The target is a PIN domain-containing protein from Hyphomicrobiales. PIN domains are a widespread family of small folds, many of them nucleases that cut RNA.

Target sequence: MIGLDTNILLRATLNDDPEQSKAAQRLLKSLRRDEPGFVNLPVLMEFFWVLRSRYKLPQARLAAVMRDLLGVEYIEFEALEVVGKALATYEAGTADFADMIIALRNRELGAVRTFTFDGGAAKSAPGMELLS

The binder is a nanobody of 116 residues, numbered sequentially along the chain.

Starting binder sequence: QVQLVESGGGLVQPGGRLRLSCAASGFTGVILAVQWYRQSPGTERELVAAIASLIDVTDYGDSVKGRFTISRDNAKTTVYLEMNSLKPEDTATYYCSADTWRGTYWGRGTQVTVSS

In silico complex, binder last:
Amino acid sequence: MIGLDTNILLRATLNDDPEQSKAAQRLLKSLRRDEPGFVNLPVLMEFFWVLRSRYKLPQARLAAVMRDLLGVEYIEFEALEVVGKALATYEAGTADFADMIIALRNRELGAVRTFTFDGGAAKSAPGMELLS
Amino acid sequence: QVQLVESGGGLVQPGGRLRLSCAASGFTGVILAVQWYRQSPGTERELVAAIASLIDVTDYGDSVKGRFTISRDNAKTTVYLEMNSLKPEDTATYYCSADTWRGTYWGRGTQVTVSS
Repeated sequence: MIGLDTNILLRATLNDDPEQSKAAQRLLKSLRRDEPGFVNLPVLMEFFWVLRSRYKLPQARLAAVMRDLLGVEYIEFEALEVVGKALATYEAGTADFADMIIALRNRELGAVRTFTFDGGAAKSAPGMELLS
Repeated sequence: QVQLVESGGGLVQPGGRLRLSCAASGFTGVILAVQWYRQSPGTERELVAAIASLIDVTDYGDSVKGRFTISRDNAKTTVYLEMNSLKPEDTATYYCSADTWRGTYWGRGTQVTVSS
């Protein structure tokens, strides 16, 4: 099992560096059942944030990139059920991806309430409560 | 069914111009990048131009810089290669390729012949 850092995913996705993008793509093509890639939550959340905030991808395009990534053969993801639910709500436009990850992962780990100053998060993410 | 279909090839005189098109259809996943490659008989396939699909980053082979321009339409379903100041050395079969998370897909190619 090979850990994949955020920049590997970014180079392969964006094709913005002739050498590093090809190297990242070769690595991803080399993954197999007996040696899969692994993406943890910090990497996945950073990947999403960079694409949304730095590269300004529109919601529909970013959702499609994320959905496609989750379906890549021989890549495993930390907390895939949480990630899938978070992405579904982002696709529907009903919640922010990071808010859903925070809330649902906390609940999965036994933290059934999550406090926030973000009114939008409190309204849309299960178990998130506005701290006032 | 996934398809890449090249068109716009043909016979042209030196100094002339052509516009190649690569039409993508049947893709269920995100196309991450599109490239144009070319190959002459007895040579290896060489990169001509590339365009990233999610951001507007382009790259060109040294032999075509300043003469060729890669672009895509507003709907991002067709990629173009504008070829100006064509030389006999540009004679080749031109292939379009698309990178996805599930691999690279290739068109069948279109012939470009530059001769006086």

No binding has been measured here: every structure and every outcome below comes from computation, not from the bench.

The starting design sits across a mostly helical face of the target. In CDR1, V30 lies against target A64 and V65 and makes a backbone hydrogen bond to target D68, while L32 rests on target T13 and A33 on target N15. In CDR2, L54 covers target L14, R61 and V65, I55 touches target L14, D16 and Y55, and V57 sits on target D16. CDR3 brings W101, which spreads over target A12, T13, L28, D68, L69 and V72. Around it are charged and polar contacts: D99 with target K22, R102 with target D68, and T104 with target K29. One blemish is framework K76, which places its positive charge near target R61. The site is therefore a greasy strip with charged residues along its edges.

Each step below alters the incumbent, the best design so far, and an edit is carried forward only if the predicted binding improves.

Step 1: L32S

The first edit replaces a CDR1 leucine with serine. The complex between the target and the L32S variant is predicted to bind far less tightly than the incumbent, so L32 stays. In the incumbent, L32 rests on target T13. The serine cannot be placed with any confidence, and that contact goes with it. A likely reason is that serine is small and polar, and so cannot replace the greasy bulk of leucine.

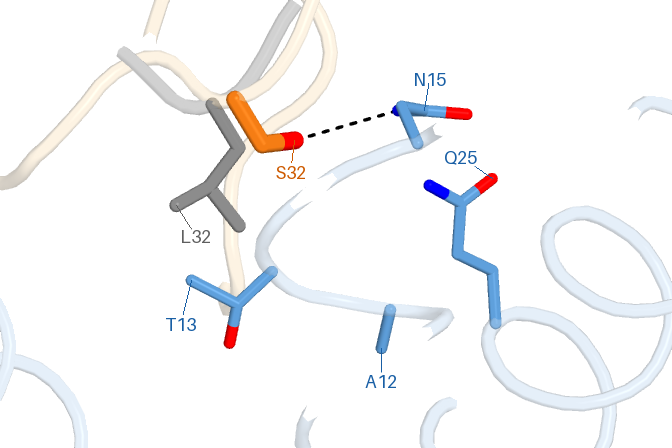
Close-up of L32S, with the old side chain in gray, the new one in orange and target residues A12, T13, N15 and Q25 in blue. These views use one predicted model apiece and draw its polar contacts as dashes; the text follows the consensus of the predictions, so the two can differ.

Step 2: W101L

This edit swaps the large CDR3 tryptophan for leucine. Note on W101L: predicted binding goes up, and L101 enters the incumbent. The leucine keeps most of the tryptophan's footprint, still lying against target A12, T13, D68, L69 and V72, and gives up only target L28. Elsewhere, framework R72 now comes near target R61, a pairing of like charges that should not help. The contacts show that leucine is an adequate replacement, but they do not explain why it should be an improvement.

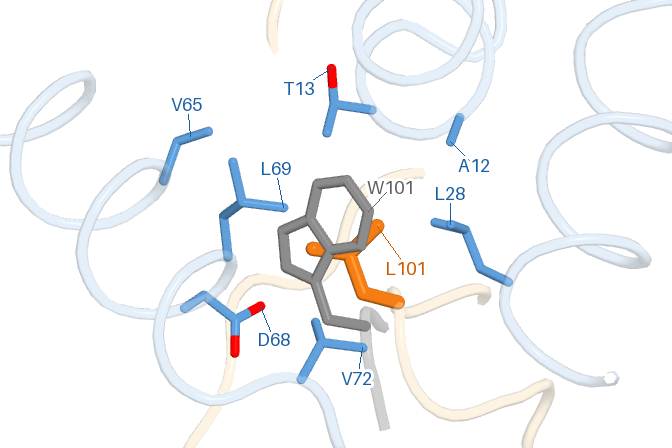
Close-up of W101L, with target residues A12, T13, L28, V65, D68, L69 and V72.

Step 3: A52V

Here a small CDR2 alanine becomes the bulkier valine. Once A52V is introduced, the binder becomes a weaker binder by prediction, and A52 is kept. The alanine sits against target N15, whereas the valine only grazes target L14 and N15. Neighbors shift too: L54 gains a backbone hydrogen bond to target R61 and D99 gains a hydrogen bond to target N15, but L54 comes off target L14 and L101 off target T13. The extra size may fit poorly at this spot, costing more in greasy contact than the new hydrogen bonds return.

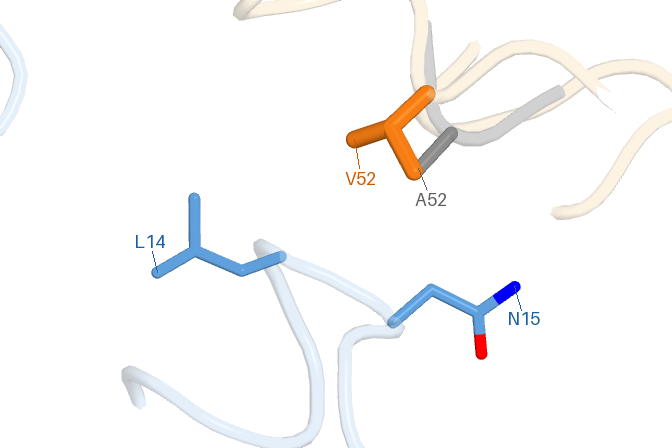
Close-up of A52V, with target residues L14 and N15.

Step 4: A33L

This edit enlarges a CDR1 alanine to leucine. Against the target, the A33L variant performs better than the incumbent in the computation, so L33 is carried forward. Both side chains rest on target N15, and the leucine presumably covers it with more surface. Around it, L32 and S53 gain backbone hydrogen bonds to target N15 and R61, L54 reaches target L57, and R72 moves away from target R61. There are losses as well: L101 leaves target T13, and R102 gives up its salt bridge with target D68, now bonding to the backbone of target G71 instead.

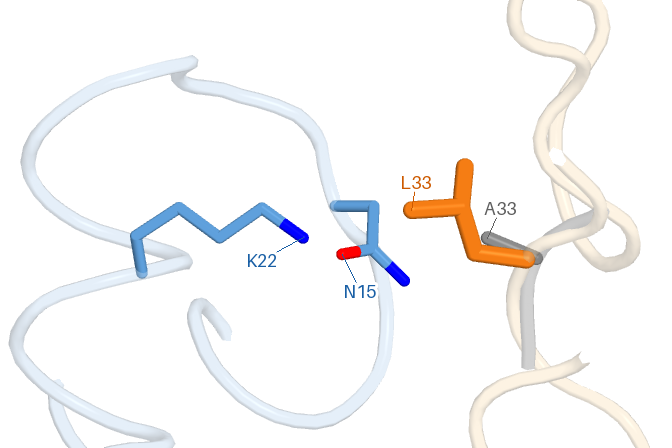
Close-up of A33L, with target residues N15 and K22.

Step 5: L33T and R102Q

Two edits arrive together, threonine for the CDR1 leucine at 33 and glutamine for the CDR3 arginine at 102. The double variant is built from the incumbent, and toward the target it is the weaker binder, as predicted; neither edit is kept. T33 trades leucine's greasy contact with target N15 for a hydrogen bond to the same residue. Q102 bonds to the backbone of target D68, where R102 had bonded to the backbone of target G71 and rested on it. The backbone hydrogen bonds of L32 and S53 disappear, and R72 returns to the neighborhood of target R61. Lost greasy surface at 33 is a plausible cause, but the pair cannot be separated.

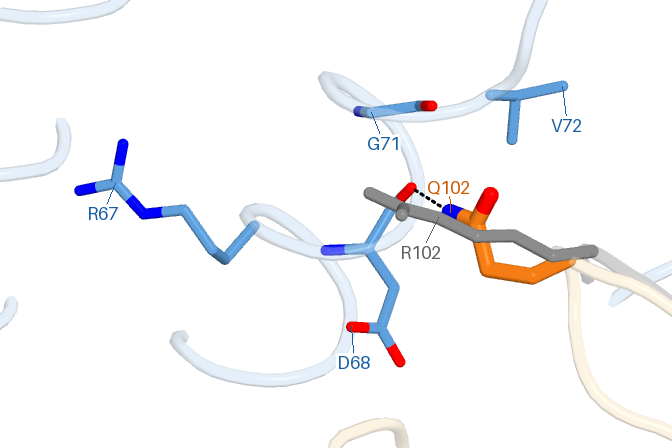
Close-up of R102Q, with target residues R67, D68, G71 and V72.

Step 6: V57K and R102K

Again there are two edits, lysine for the CDR2 valine at 57 and lysine for the CDR3 arginine at 102. The complex between the target and this double variant is expected to bind more tightly than the incumbent, and both lysines are carried forward. V57 had only grazed target N15; K57 lightly touches target N15 and D16. K102, by contrast, loses the arginine's hold on target G71 and has no lasting contact. A52 now sits on target N15 and L101 is back on target T13, although the backbone hydrogen bonds of L32 and S53 are lost and R72 again nears target R61. A positive charge beside the acidic D16 may help, but the gain belongs to the pair.

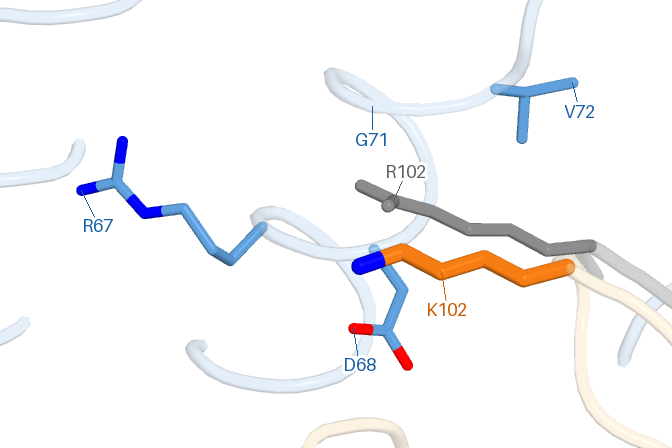
Close-up of R102K, with target residues R67, D68, G71 and V72.

Step 7: D99T

This edit turns a CDR3 aspartate into threonine. Note on D99T: predicted binding stays about where it was, and D99 remains in the incumbent. The salt bridge D99 made with target K22 in the starting design is no longer present, so the aspartate has no steady partner to lose. T99 does little more than brush target Q25. Nearby, L101 gains target A12 but leaves target T13, and L54 comes off target V65. Swapping one idle side chain for another nearly idle one fits the flat result.

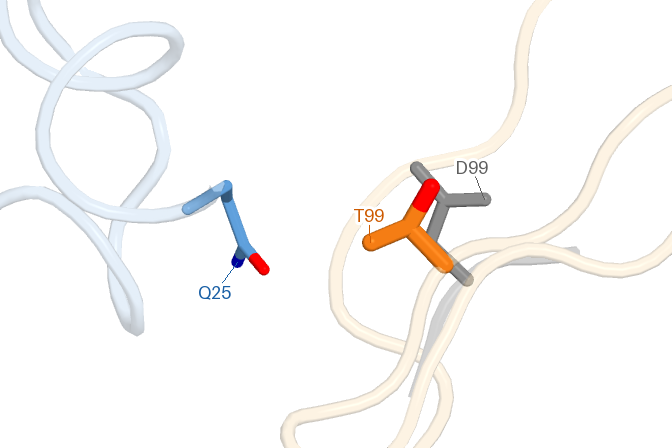
Close-up of D99T, with target residue Q25.

Step 8: S53P

Here a CDR2 serine becomes proline. Once S53P is introduced, the binder becomes neither a clearly tighter nor a clearly weaker binder in the model, and the edit is not carried forward. S53 only skims target R61, and P53 has no steady contact at all. The surroundings trade evenly: L32 regains a backbone hydrogen bond to target N15 and K57 settles on target D16, while A52 loses target N15. With so little riding on this side chain, a small effect is unsurprising.

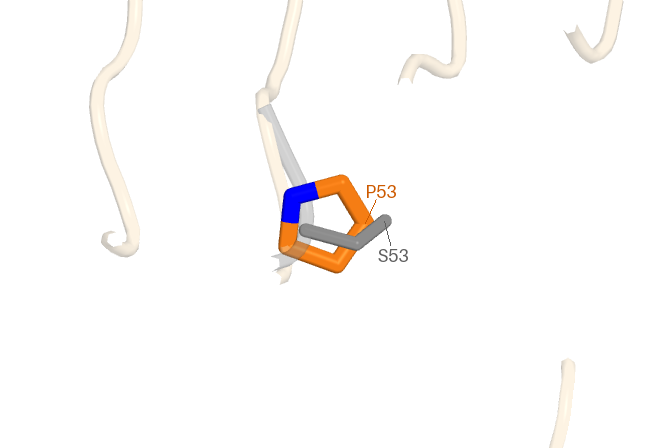
Close-up of S53P, where no target residue is close enough to be drawn.

Step 9: G29T and S53L

Two edits come together, threonine for a CDR1 glycine at 29 and leucine for the CDR2 serine at 53. Against the target, the double variant performs better than the incumbent by prediction, and both edits are carried forward. G29 had merely grazed target D68, whereas T29 rests firmly on it. L53 makes no steady contact. K102 now lies on target G71 and R72 moves away from target R61, at the price of L101's contact with target T13. The side chain that glycine lacks may account for the new contact at D68, but the improvement cannot be assigned to either edit alone.

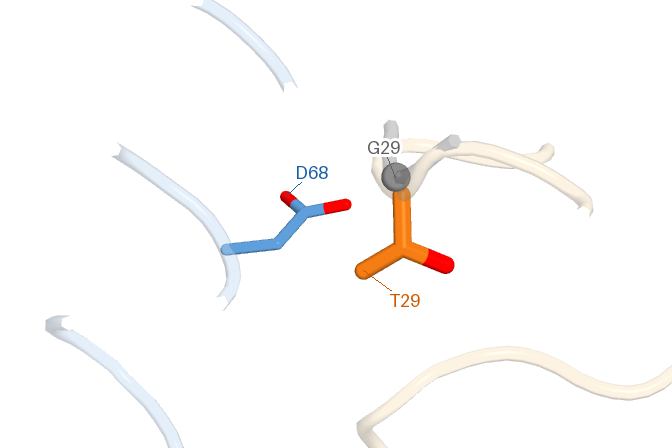
Close-up of G29T, with target residue D68.

Step 10: L33H and L54Y

This pair puts histidine in place of the CDR1 leucine at 33 and tyrosine in place of the CDR2 leucine at 54. The double variant is built from the incumbent, and toward the target it is by far the weaker binder in the prediction; both leucines stay. In the incumbent, L33 rests on target N15 and L54 covers target L14, L57, R61 and V65. Neither replacement can be positioned with confidence, so both anchors are lost at once. Both newcomers are more polar than leucine, which may suit this greasy patch poorly, though the damage cannot be divided between them.

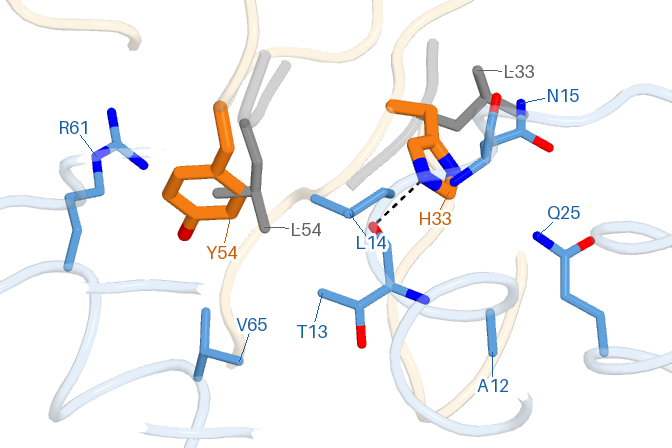
Close-up of L54Y and L33H, with target residues A12, T13, L14, N15, Q25, R61 and V65.

Step 11: L33F

Position 33 changes alone this time, from leucine to phenylalanine. The complex between the target and the L33F variant is predicted to bind less tightly than the incumbent, so L33 is retained. The phenylalanine keeps target N15 and adds target Q25, yet A52 loses its own contact with target N15. The larger ring may crowd its neighbor, a reminder that more contact by one residue need not mean a better interface.

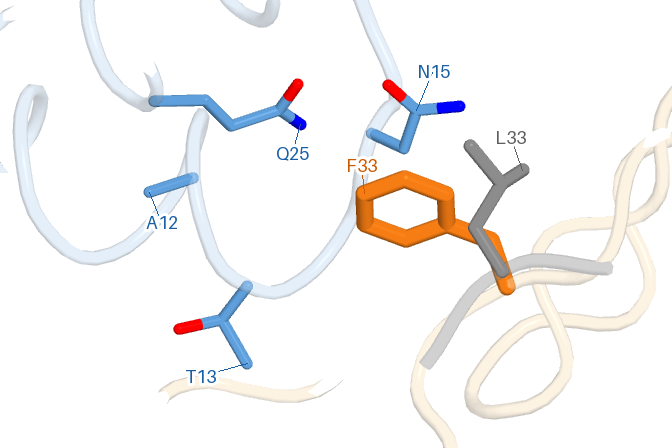
Close-up of L33F, with target residues A12, T13, N15 and Q25.

Step 12: K102G

This edit strips the CDR3 lysine at 102 down to glycine. Note on K102G: predicted binding stays roughly put, and K102 remains. The lysine lies on target G71; the glycine, with no side chain, makes no steady contact. Losing that touch appears to cost little, which suggests the lysine is contributing little here.

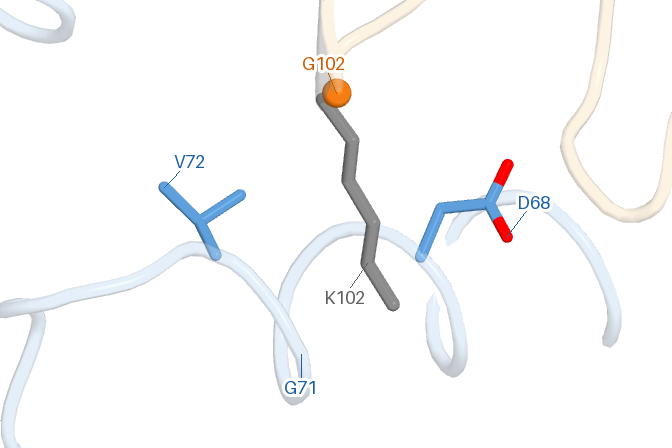
Close-up of K102G, with target residues D68, G71 and V72.

Step 13: L101F

The CDR3 leucine at 101 becomes phenylalanine. Once L101F is introduced, the binder is modelled as neither a notably tighter nor a notably weaker binder, and L101 stays. Leucine sits on target D68, L69 and V72; phenylalanine keeps all three and adds target T13, while K102 lets go of target G71. Both side chains are greasy and sizeable, so it is reasonable that either one serves.

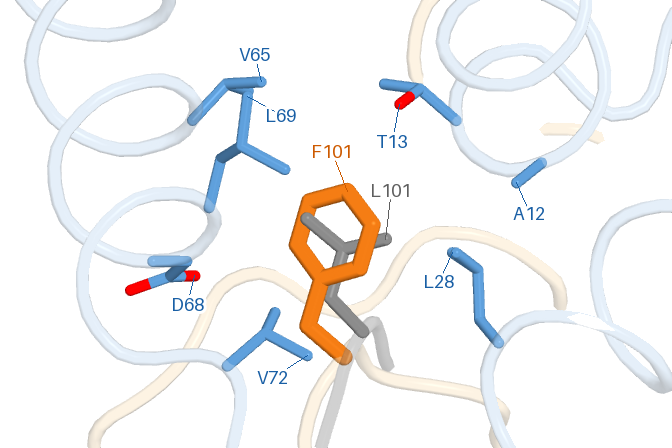
Close-up of L101F, with target residues A12, T13, L28, V65, D68, L69 and V72.

Step 14: A52S

This edit exchanges the CDR2 alanine at 52 for serine. Against the target, the A52S variant performs about on par with the incumbent in the computation, and A52 is kept. The alanine's contact with target N15 gives way to a hydrogen bond from the serine side chain to the backbone of target L14, and T104 regains its hydrogen bond to target K29. Serine is nearly as small as alanine, which probably explains why it is tolerated.

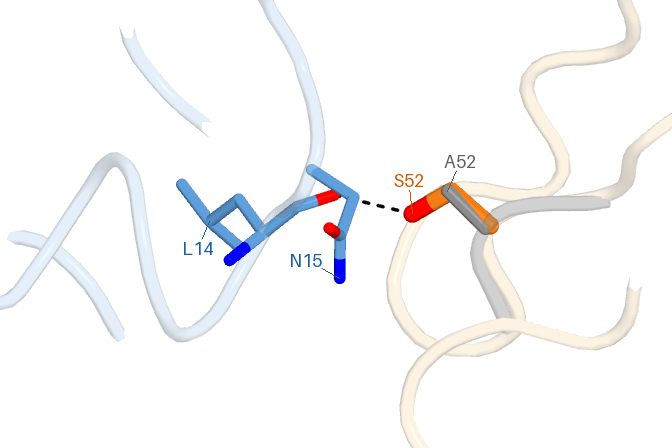
Close-up of A52S, with target residues L14 and N15.

Step 15: L32F and L33V

Two neighboring CDR1 leucines change together, 32 to phenylalanine and 33 to valine. The double variant is built from the incumbent, and toward the target it is predicted to be much the weaker binder; neither edit is carried forward. On paper the contacts look healthy: F32 keeps target T13 and adds V65, V33 stays on target N15, V30 also rests on target D68, and L101 recovers target T13. Only A52's contact with target N15 is lost. The listed contacts do not account for so large a drop, and the two edits cannot be told apart.

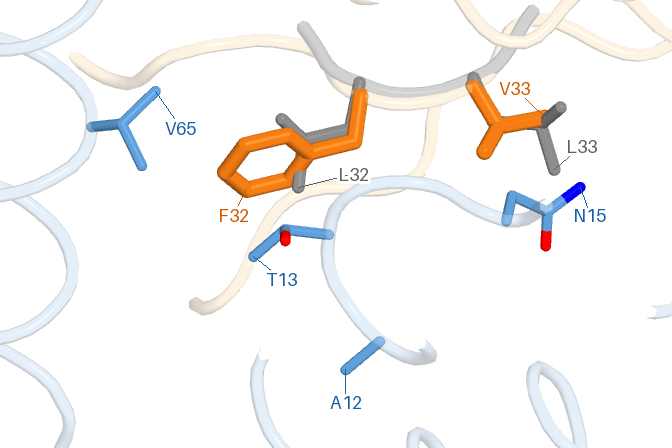
Close-up of L32F and L33V, with target residues A12, T13, N15 and V65.

Step 16: A52Y and I55L

Two CDR2 residues change, alanine 52 to tyrosine and isoleucine 55 to leucine. The complex between the target and this double variant is expected to bind far less tightly than the incumbent, so A52 and I55 stay. Y52 still touches target N15, L55 keeps target D16 and Y55 and adds L14, and L101 gains target A12. Nothing is visibly lost, so the contacts leave the result unexplained. The great bulk of tyrosine at a site held by alanine is one possible culprit, but the pairing prevents a firm assignment.

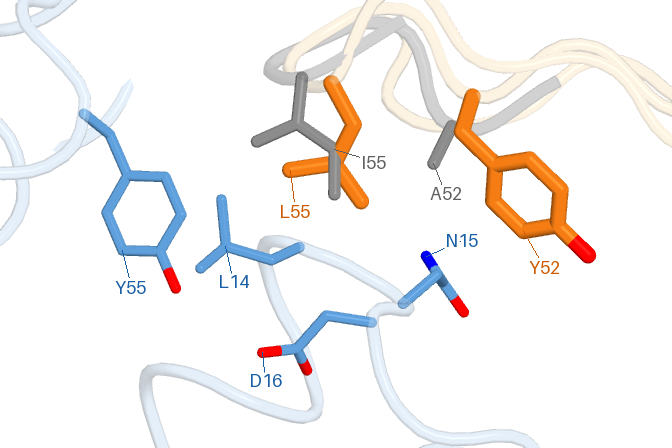
Close-up of I55L and A52Y, with target residues L14, N15, D16 and Y55.

Step 17: V30R

This edit puts arginine in place of the CDR1 valine at 30. Note on V30R: predicted binding goes down, and by a large margin, so V30 stays. The valine lies against target A64 and V65 and makes a backbone hydrogen bond to target D68. The arginine has no reliable modelled position, and those contacts vanish. A long, charged side chain is probably a poor match for the greasy A64 and V65, even with the acidic D68 nearby.

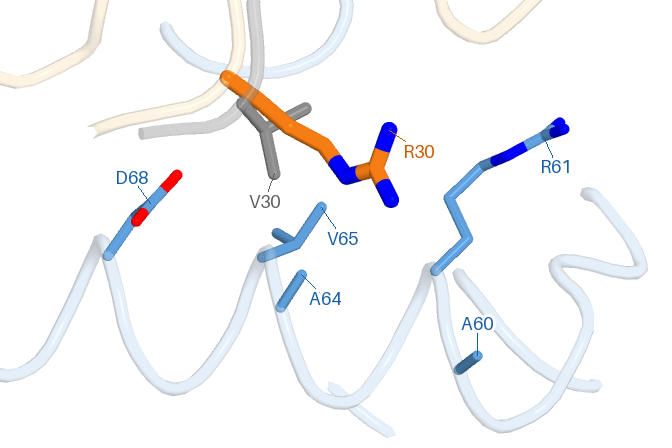
Close-up of V30R, with target residues A60, R61, A64, V65 and D68.

The final design

The overall best is the design reached at step 9, which carries G29T, A33L, S53L, V57K, W101L and R102K relative to the start. It is predicted to bind far better than the starting design, and its modelled interface is confident.

Final binder sequence: QVQLVESGGGLVQPGGRLRLSCAASGFTTVILLVQWYRQSPGTERELVAAIALLIDKTDYGDSVKGRFTISRDNAKTTVYLEMNSLKPEDTATYYCSADTLKGTYWGRGTQVTVSS

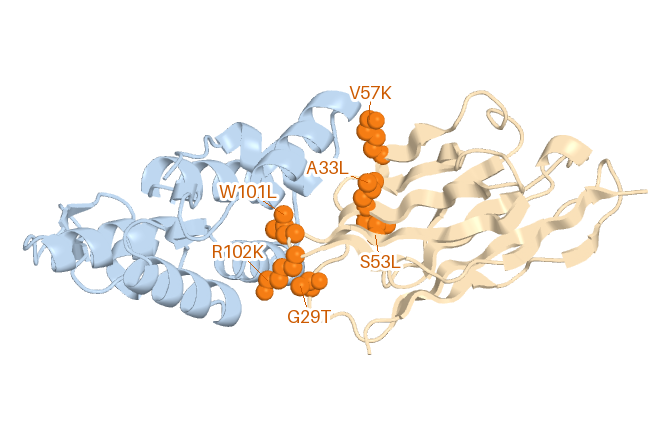
The whole final complex, with the target in pale blue, the binder in pale orange and the side chains that differ from the start as orange spheres.

What this target wants from a binder

The predictions favor a greasy core from all three CDRs, with small or charged residues placed around it. In CDR1, V30 belongs against target A64 and V65, where arginine is predicted to be very costly. L32 belongs on target T13, where serine is just as poorly received. At 33, leucine is the best side chain tried: alanine and phenylalanine are each predicted to be weaker, and threonine, histidine and valine appear only in losing pairs.

In CDR2, position 52 should stay small. Alanine and serine are about equal, valine is worse, and tyrosine fails alongside a second edit. L54 and I55 supply broad contact with the target, but their replacements were tried only in pairs, so their individual weight is uncertain. Lysine at 57 suits the acidic D16, though its benefit was never separated from the change at 102.

In CDR3, position 101 wants a greasy side chain; leucine and phenylalanine are nearly interchangeable, and leucine is predicted to improve on the original tryptophan. Position 102 looks permissive, since glycine does about as well as lysine, and D99 can also change at little predicted cost. Threonine at 29 gives target D68 a partner, but its gain is shared with S53L.

What to avoid, then, is charge or small polar side chains in the greasy core, and extra bulk at 52. Contact lists alone are also an unsafe guide, since some of the variants with the largest predicted losses keep nearly all of theirs.